# Side-chain swaps in a minibinder against BL1209.1

The starting design is a 90-residue helical minibinder that lays helices 2 and 4 across the sheet of UPF0237 protein BL1209.1 from Bifidobacterium longum.

Target: MNKAIITVVGQDTVGIIARVCTYLSQHNVNVLDISQTIIDGYFNMMMIVDYANADKDFGAMVGNLEDLGDDIGVRIRCQREEIFTKMHRI

Starting binder: GKEELAREIRRGGFKAMVATFKELFRTFRRLLAKKGLTRAEVEEFRERARTFLDVLGTALPPGDPDAESLIESFREIYEANIRILEKRLQ

Modelled complex:
Amino acid sequence: MNKAIITVVGQDTVGIIARVCTYLSQHNVNVLDISQTIIDGYFNMMMIVDYANADKDFGAMVGNLEDLGDDIGVRIRCQREEIFTKMHRI
Amino acid sequence: GKEELAREIRRGGFKAMVATFKELFRTFRRLLAKKGLTRAEVEEFRERARTFLDVLGTALPPGDPDAESLIESFREIYEANIRILEKRLQ
Repeated sequence: MNKAIITVVGQDTVGIIARVCTYLSQHNVNVLDISQTIIDGYFNMMMIVDYANADKDFGAMVGNLEDLGDDIGVRIRCQREEIFTKMHRI
Repeated sequence: GKEELAREIRRGGFKAMVATFKELFRTFRRLLAKKGLTRAEVEEFRERARTFLDVLGTALPPGDPDAESLIESFREIYEANIRILEKRLQ
């Protein structure tokens, strides 16, 4: 039950998809779904991932992905599915 | 409308959110590919995106950093989508 949303937004540059997916693969994070497009040099992607078998905790993964985004020049954000189980709470 | 979407998001949670994002994604691609894109169509897309963000803002836990991060990610995506569509009107 360890699903997360990863979004990648910014100027298109060589290797964005490859670098993100390589990081995920290296840490046993499985990609379940991708919605991605490049239009007029703008890159945007939303991924759904399963991190149940990841060798890093979620907080570390968020930080690493943010750092990776800074290196590439895109914004990478990551949120747990669990925020949707909290919708019925005050 | 907004009330219908809010009910769908609260009932379906994560799955309903993903479906809504994908529906907007497909709409964007359809508008991008069509001949004779109109201002009315771009404004309709803008309103649908705004409604989705508003629903997420009211349905997700108030003040939750992950919820705010998700909404900001989607806002960035939709703002870029709208800029691209507006260029097609020129």

All structures and outcomes here come from computation, with nothing measured in the laboratory. Each variant makes swaps in the parent, the best binder so far, and is compared with it.

## The sheet and its neighboring helix

Problem: Binder Met17 rests on target Ile5 and Phe84, Pro61 meets target Lys86, and Arg10 grazes target Met87. What do R10M, M17D and P61S do?

Solution: Predicted binding is greatly reduced. Asp17 keeps only target Phe84, and Ser61 loses contact. Putting charge against a hydrophobic patch is one likely cost.

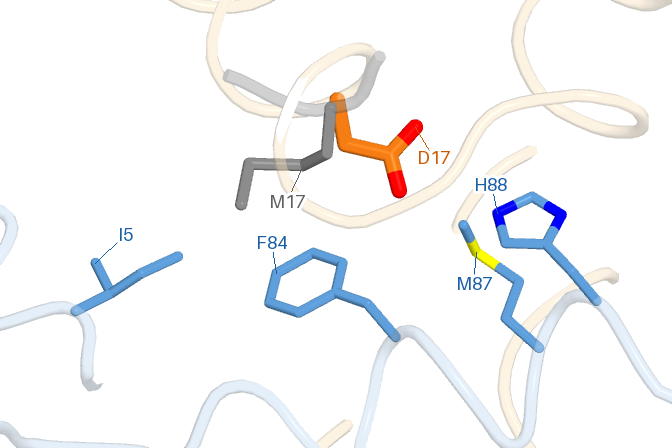
M17D (old side chain gray, new orange) beside target Ile5 and Phe84 (blue). Dashes in these pictures mark polar contacts in a single prediction; the text goes by what most predictions agree on, which may be fewer bonds.

Problem: Binder Lys22 pairs with target Asp33, Asp64 skims target Ile83, and Leu70 covers target Ile5, Gln79 and Phe84. What follows K22N, D64L and L70H?

Solution: Predicted affinity is far lower. The binder cannot be placed reliably, so blaming lost charge pairing or packing is conjecture.

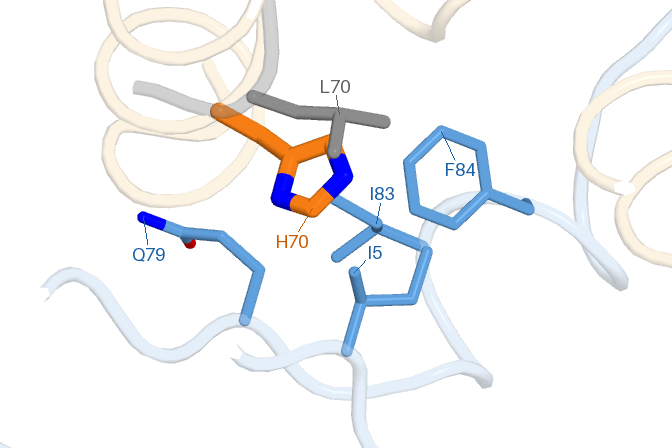
L70H with target Ile5, Gln79 and Phe84.

Problem: Binder Phe25 lies along target Ser35, Gln36 and Thr37. How does F25Q fare?

Solution: The modelled interaction gets stronger, and this variant becomes the parent. Gln25 hydrogen-bonds to target Thr37 and Asn44, suggesting that this polar patch prefers an amide to a ring.

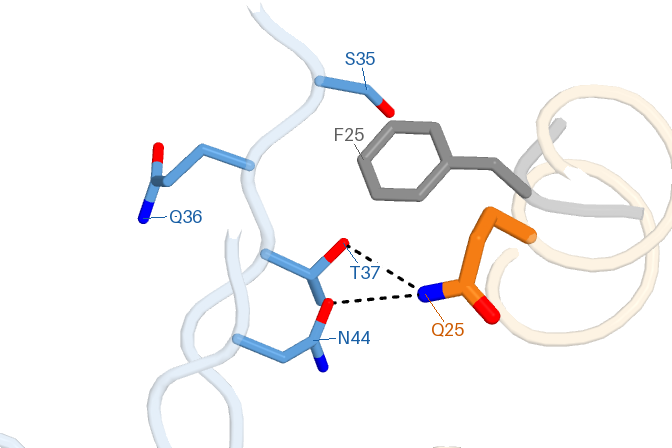
F25Q with target Thr37 and Asn44.

Problem: Binder Phe14 nestles among target Ile5, Ile48, Glu81 and Phe84, Phe21 meets target Met46, and Glu72 meets target Arg77. What about F14N, F21I and E72D?

Solution: They are predicted to destabilize the complex severely. No dependable arrangement emerges, though lost hydrophobic surface may contribute.

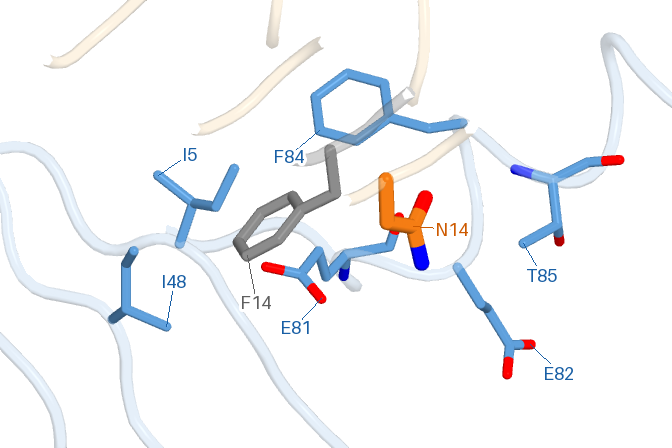
F14N with target Ile5, Ile48 and Phe84.

## Helix 4 and the rim

Problem: Binder Ser69 hydrogen-bonds to target Gln79, Phe74 touches target Met46, and Ile77 touches target Val9 and Asn44. What do S69E, F74A and I77Q bring?

Solution: The modelled interaction gets much weaker, with the binder's placement uncertain. Alanine and glutamine probably cover the sheet's nonpolar residues poorly.

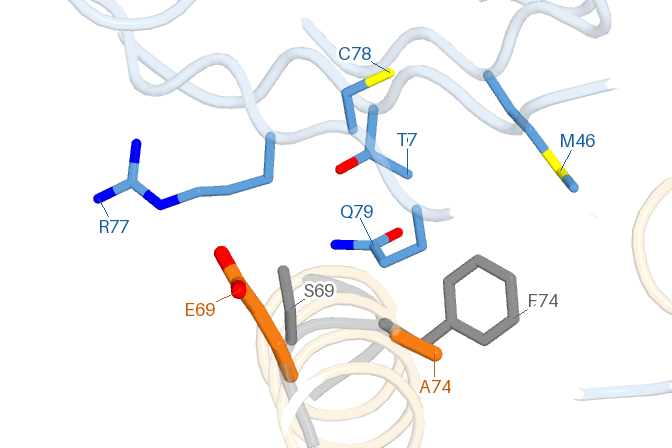
S69E and F74A with target Met46 and Gln79.

Problem: Binder Phe28 contacts target Ile39, Asp66 pairs with target Arg80, and Ser69 bonds to target Gln79. How do F28Y, D66E and S69Q compare?

Solution: Predicted binding is essentially unchanged, so the parent stays. Those contacts all survive, plausibly because each swap preserves similar chemistry.

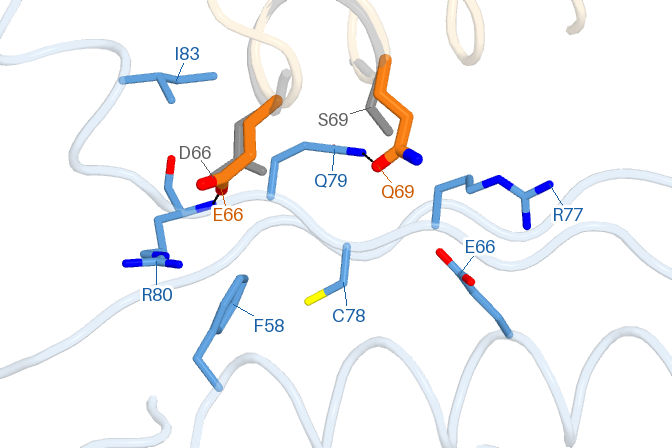
D66E and S69Q with target Arg77, Gln79 and Arg80.

Problem: Binder Arg10 brushes the target's tail, Pro61 sits against target Ile83 and Lys86, and Ala67 hardly reaches target Ile83. What happens with R10L, P61D and A67W?

Solution: Predicted affinity is lower. Leu10 and Trp67 add packing, and Asp61 forms a salt bridge with target Lys86. Lost helix 2 contacts with the sheet may outweigh these gains.

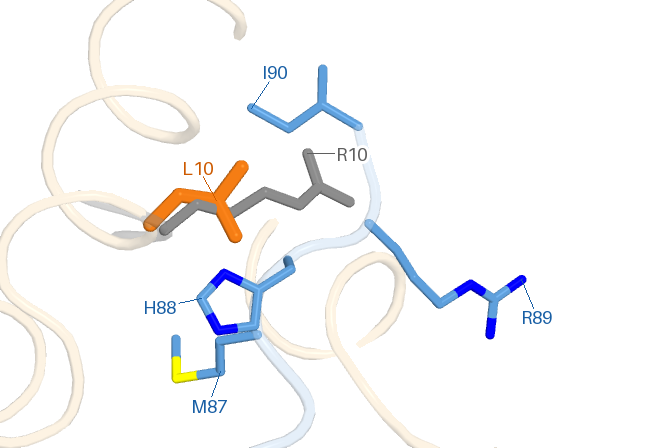
R10L with target Met87, His88 and Ile90.

## The polar and hydrophobic patches

Problem: Binder Gln25 hydrogen-bonds to target Thr37 and Asn44. What does Q25H do?

Solution: The modelled interaction gets weaker. His25 bonds to target Thr37 but not Asn44, and binder Arg29 loses its hydrogen bonds. Like phenylalanine, histidine may lack glutamine's flexible reach.

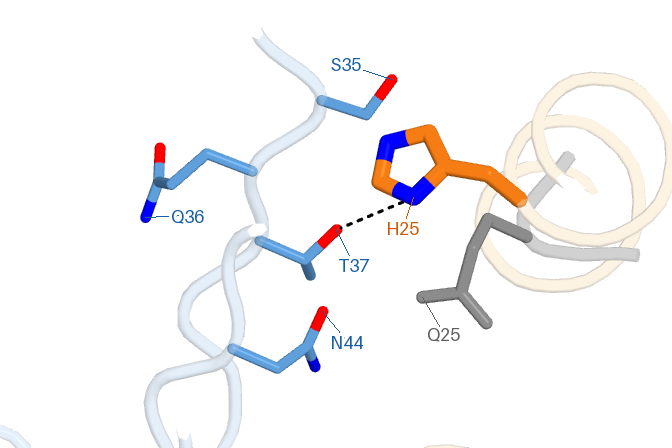
Q25H with target Gln36, Thr37 and Asn44.

Problem: Binder Leu70 covers target Ile5, Gln79 and Phe84. What comes of L70S?

Solution: Predicted binding is sharply reduced. Ser70 hydrogen-bonds to target Gln79 but leaves the nonpolar partners, whose burial apparently matters more.

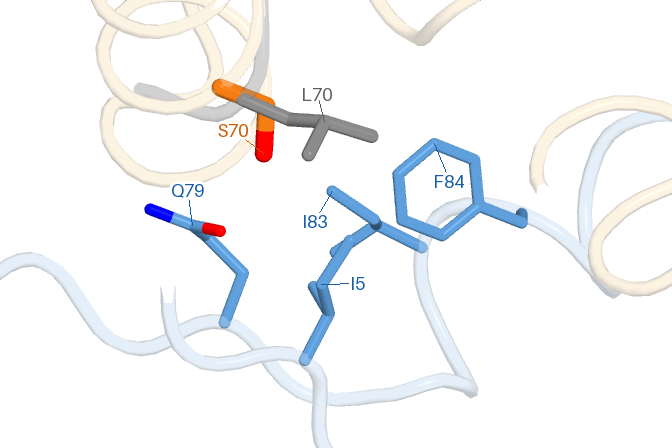
L70S with target Ile5, Gln79 and Phe84.

Problem: Binder Phe14 occupies the patch around target Ile48, while Asp66 and Ser69 engage target Arg80 and Gln79. What results from F14L, D66E and S69Q?

Solution: These swaps are predicted to stabilize the complex and are carried forward. Leu14 keeps the ring's partners and adds target Lys3, while Glu66 and Gln69 retain the polar bonds. Leucine may fit more easily, but its effect is not isolated.

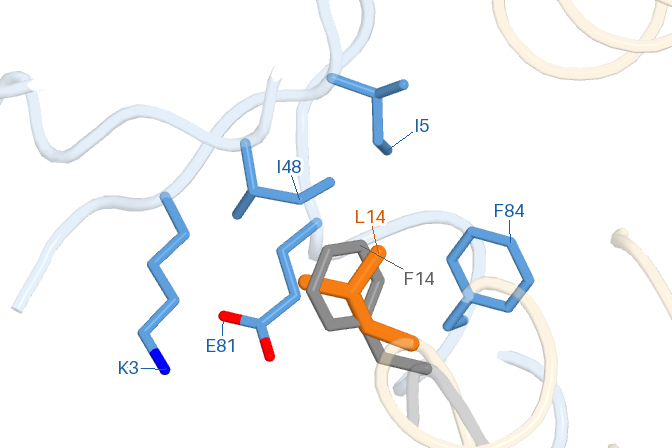
F14L with target Lys3, Ile5, Ile48 and Phe84.

Problem: Binder Leu14 fills that patch, Arg29 hydrogen-bonds to target Gln36 and Thr37, and Arg88 grazes target Asp40. How do L14E, R29K and R88K fare?

Solution: Predicted binding is reduced. Glu14 pairs with target Lys3 but leaves Ile5 and lies near the target's like-charged Glu81. Lys29 lacks arginine's hydrogen bonds. Either change could be responsible.

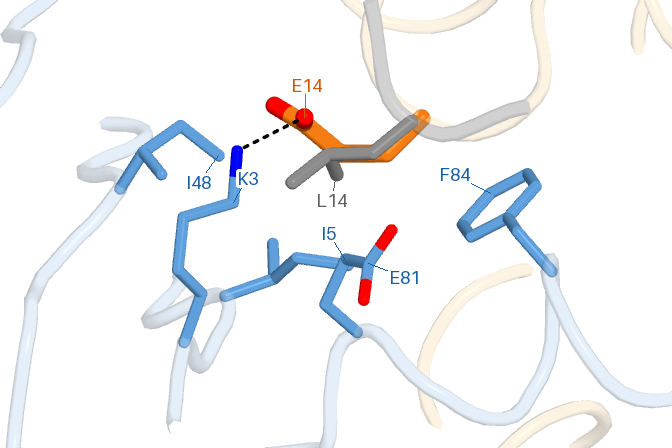
L14E with target Lys3, Ile5 and Glu81.

## The edges and the sheet's face

Problem: Binder Arg10 skims target Met87 and His88, Leu32 meets target Ile39, and Thr58 has no lasting partner. What about R10A, L32A and T58E?

Solution: Predicted affinity is slightly higher, making this the parent. Both alanines keep the earlier partners and Glu58 finds none, so the contacts offer no clear explanation.

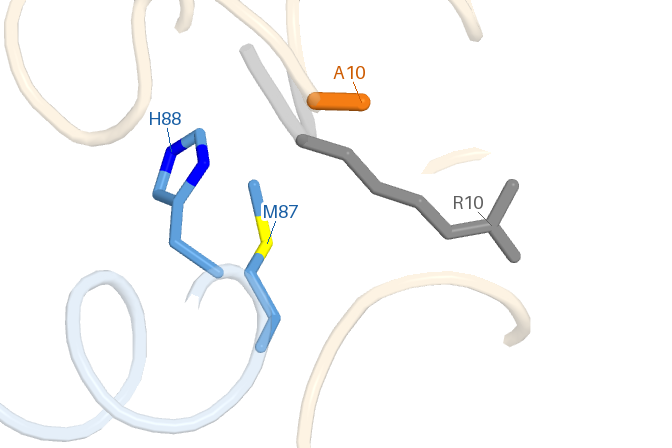
R10A with target Met87 and His88.

Problem: Binder Arg11 sits off the interface, Ala59 brushes target Met87, and Ser73 hydrogen-bonds to target Thr7 and Arg75. What follows R11T, A59Y and S73N?

Solution: The modelled interaction holds about level, and the parent remains. Tyr59 engages target Phe84 and Met87, while Asn73 bonds to target Thr7 but not Arg75. Gains and losses may cancel.

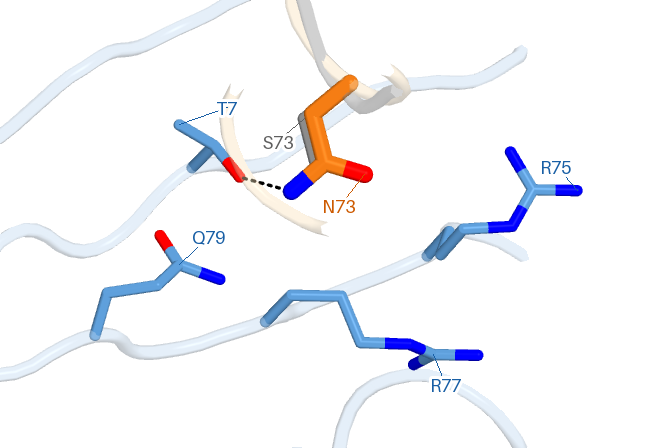
S73N with target Thr7, Arg75 and Arg77.

Problem: Binder Leu14 sits on the hydrophobic patch, Thr27 lacks a partner, and Ile84 touches target Ile39, Asp40 and Tyr42. What do L14F, T27A and I84V do?

Solution: Predicted affinity scarcely moves, and the swaps are dropped. Phe14 meets the same residues as leucine, and Val84 loses target Ile39. Binder position 14 seems to accept either hydrophobic side chain.

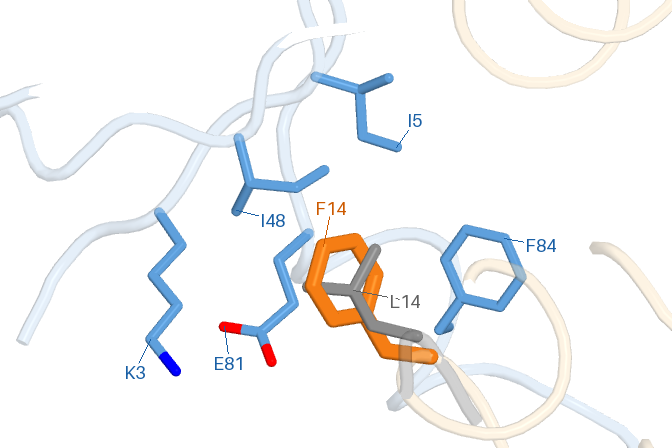
L14F with target Ile5, Ile48 and Phe84.

Problem: Binder Gly13 grazes target Phe84 and Met87, Gln25 now only brushes target Thr37 and Asn44, and Ser73 bonds to target Thr7 and Arg75. How do G13Y, Q25T and S73E compare?

Solution: The modelled interaction gets far weaker. Crowding by tyrosine or glutamate is possible, but the structure is too uncertain to tell.

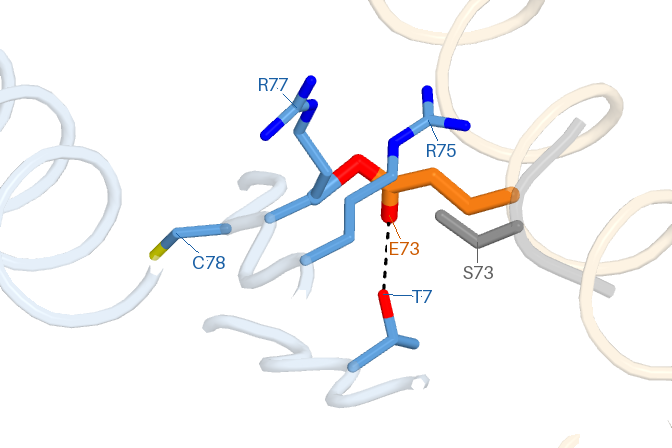
S73E with target Thr7, Arg75 and Arg77.

## The whole interface

The best design carries R10A, F14L, F25Q, L32A, T58E, D66E and S69Q. Its interface is confidently modelled, and predicted binding is greatly improved over the start.

Final binder: GKEELAREIARGGLKAMVATFKELQRTFRRLAAKKGLTRAEVEEFRERARTFLDVLGEALPPGDPEAEQLIESFREIYEANIRILEKRLQ

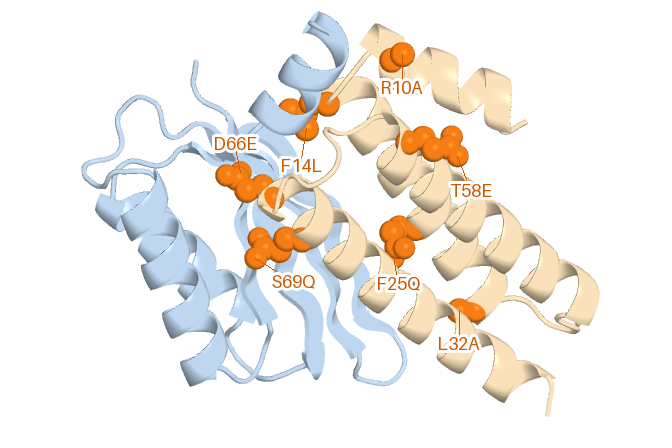
The final complex, with the target pale blue, the binder pale orange and changed side chains as orange spheres.

The predictions favor hydrophobic cover for target Ile5, Met46, Ile48 and Phe84. Binder Leu70 has the clearest support. Combined swaps also point to leucine or phenylalanine at binder position 14, methionine at 17, aromatic rings at 21 and 74, and isoleucine at 77.

Around that core, they favor glutamine over phenylalanine or histidine at binder position 25, although its hydrogen bonds come and go between models. The best design also matches binder Lys22, Glu66 and Glu76 with target Asp33, Arg80 and Arg75, and keeps hydrogen bonds from binder Arg29, Gln69 and Ser73. The predictions discourage small, polar or charged replacements in the hydrophobic core, and extra rim contacts that come at the expense of contact with the sheet.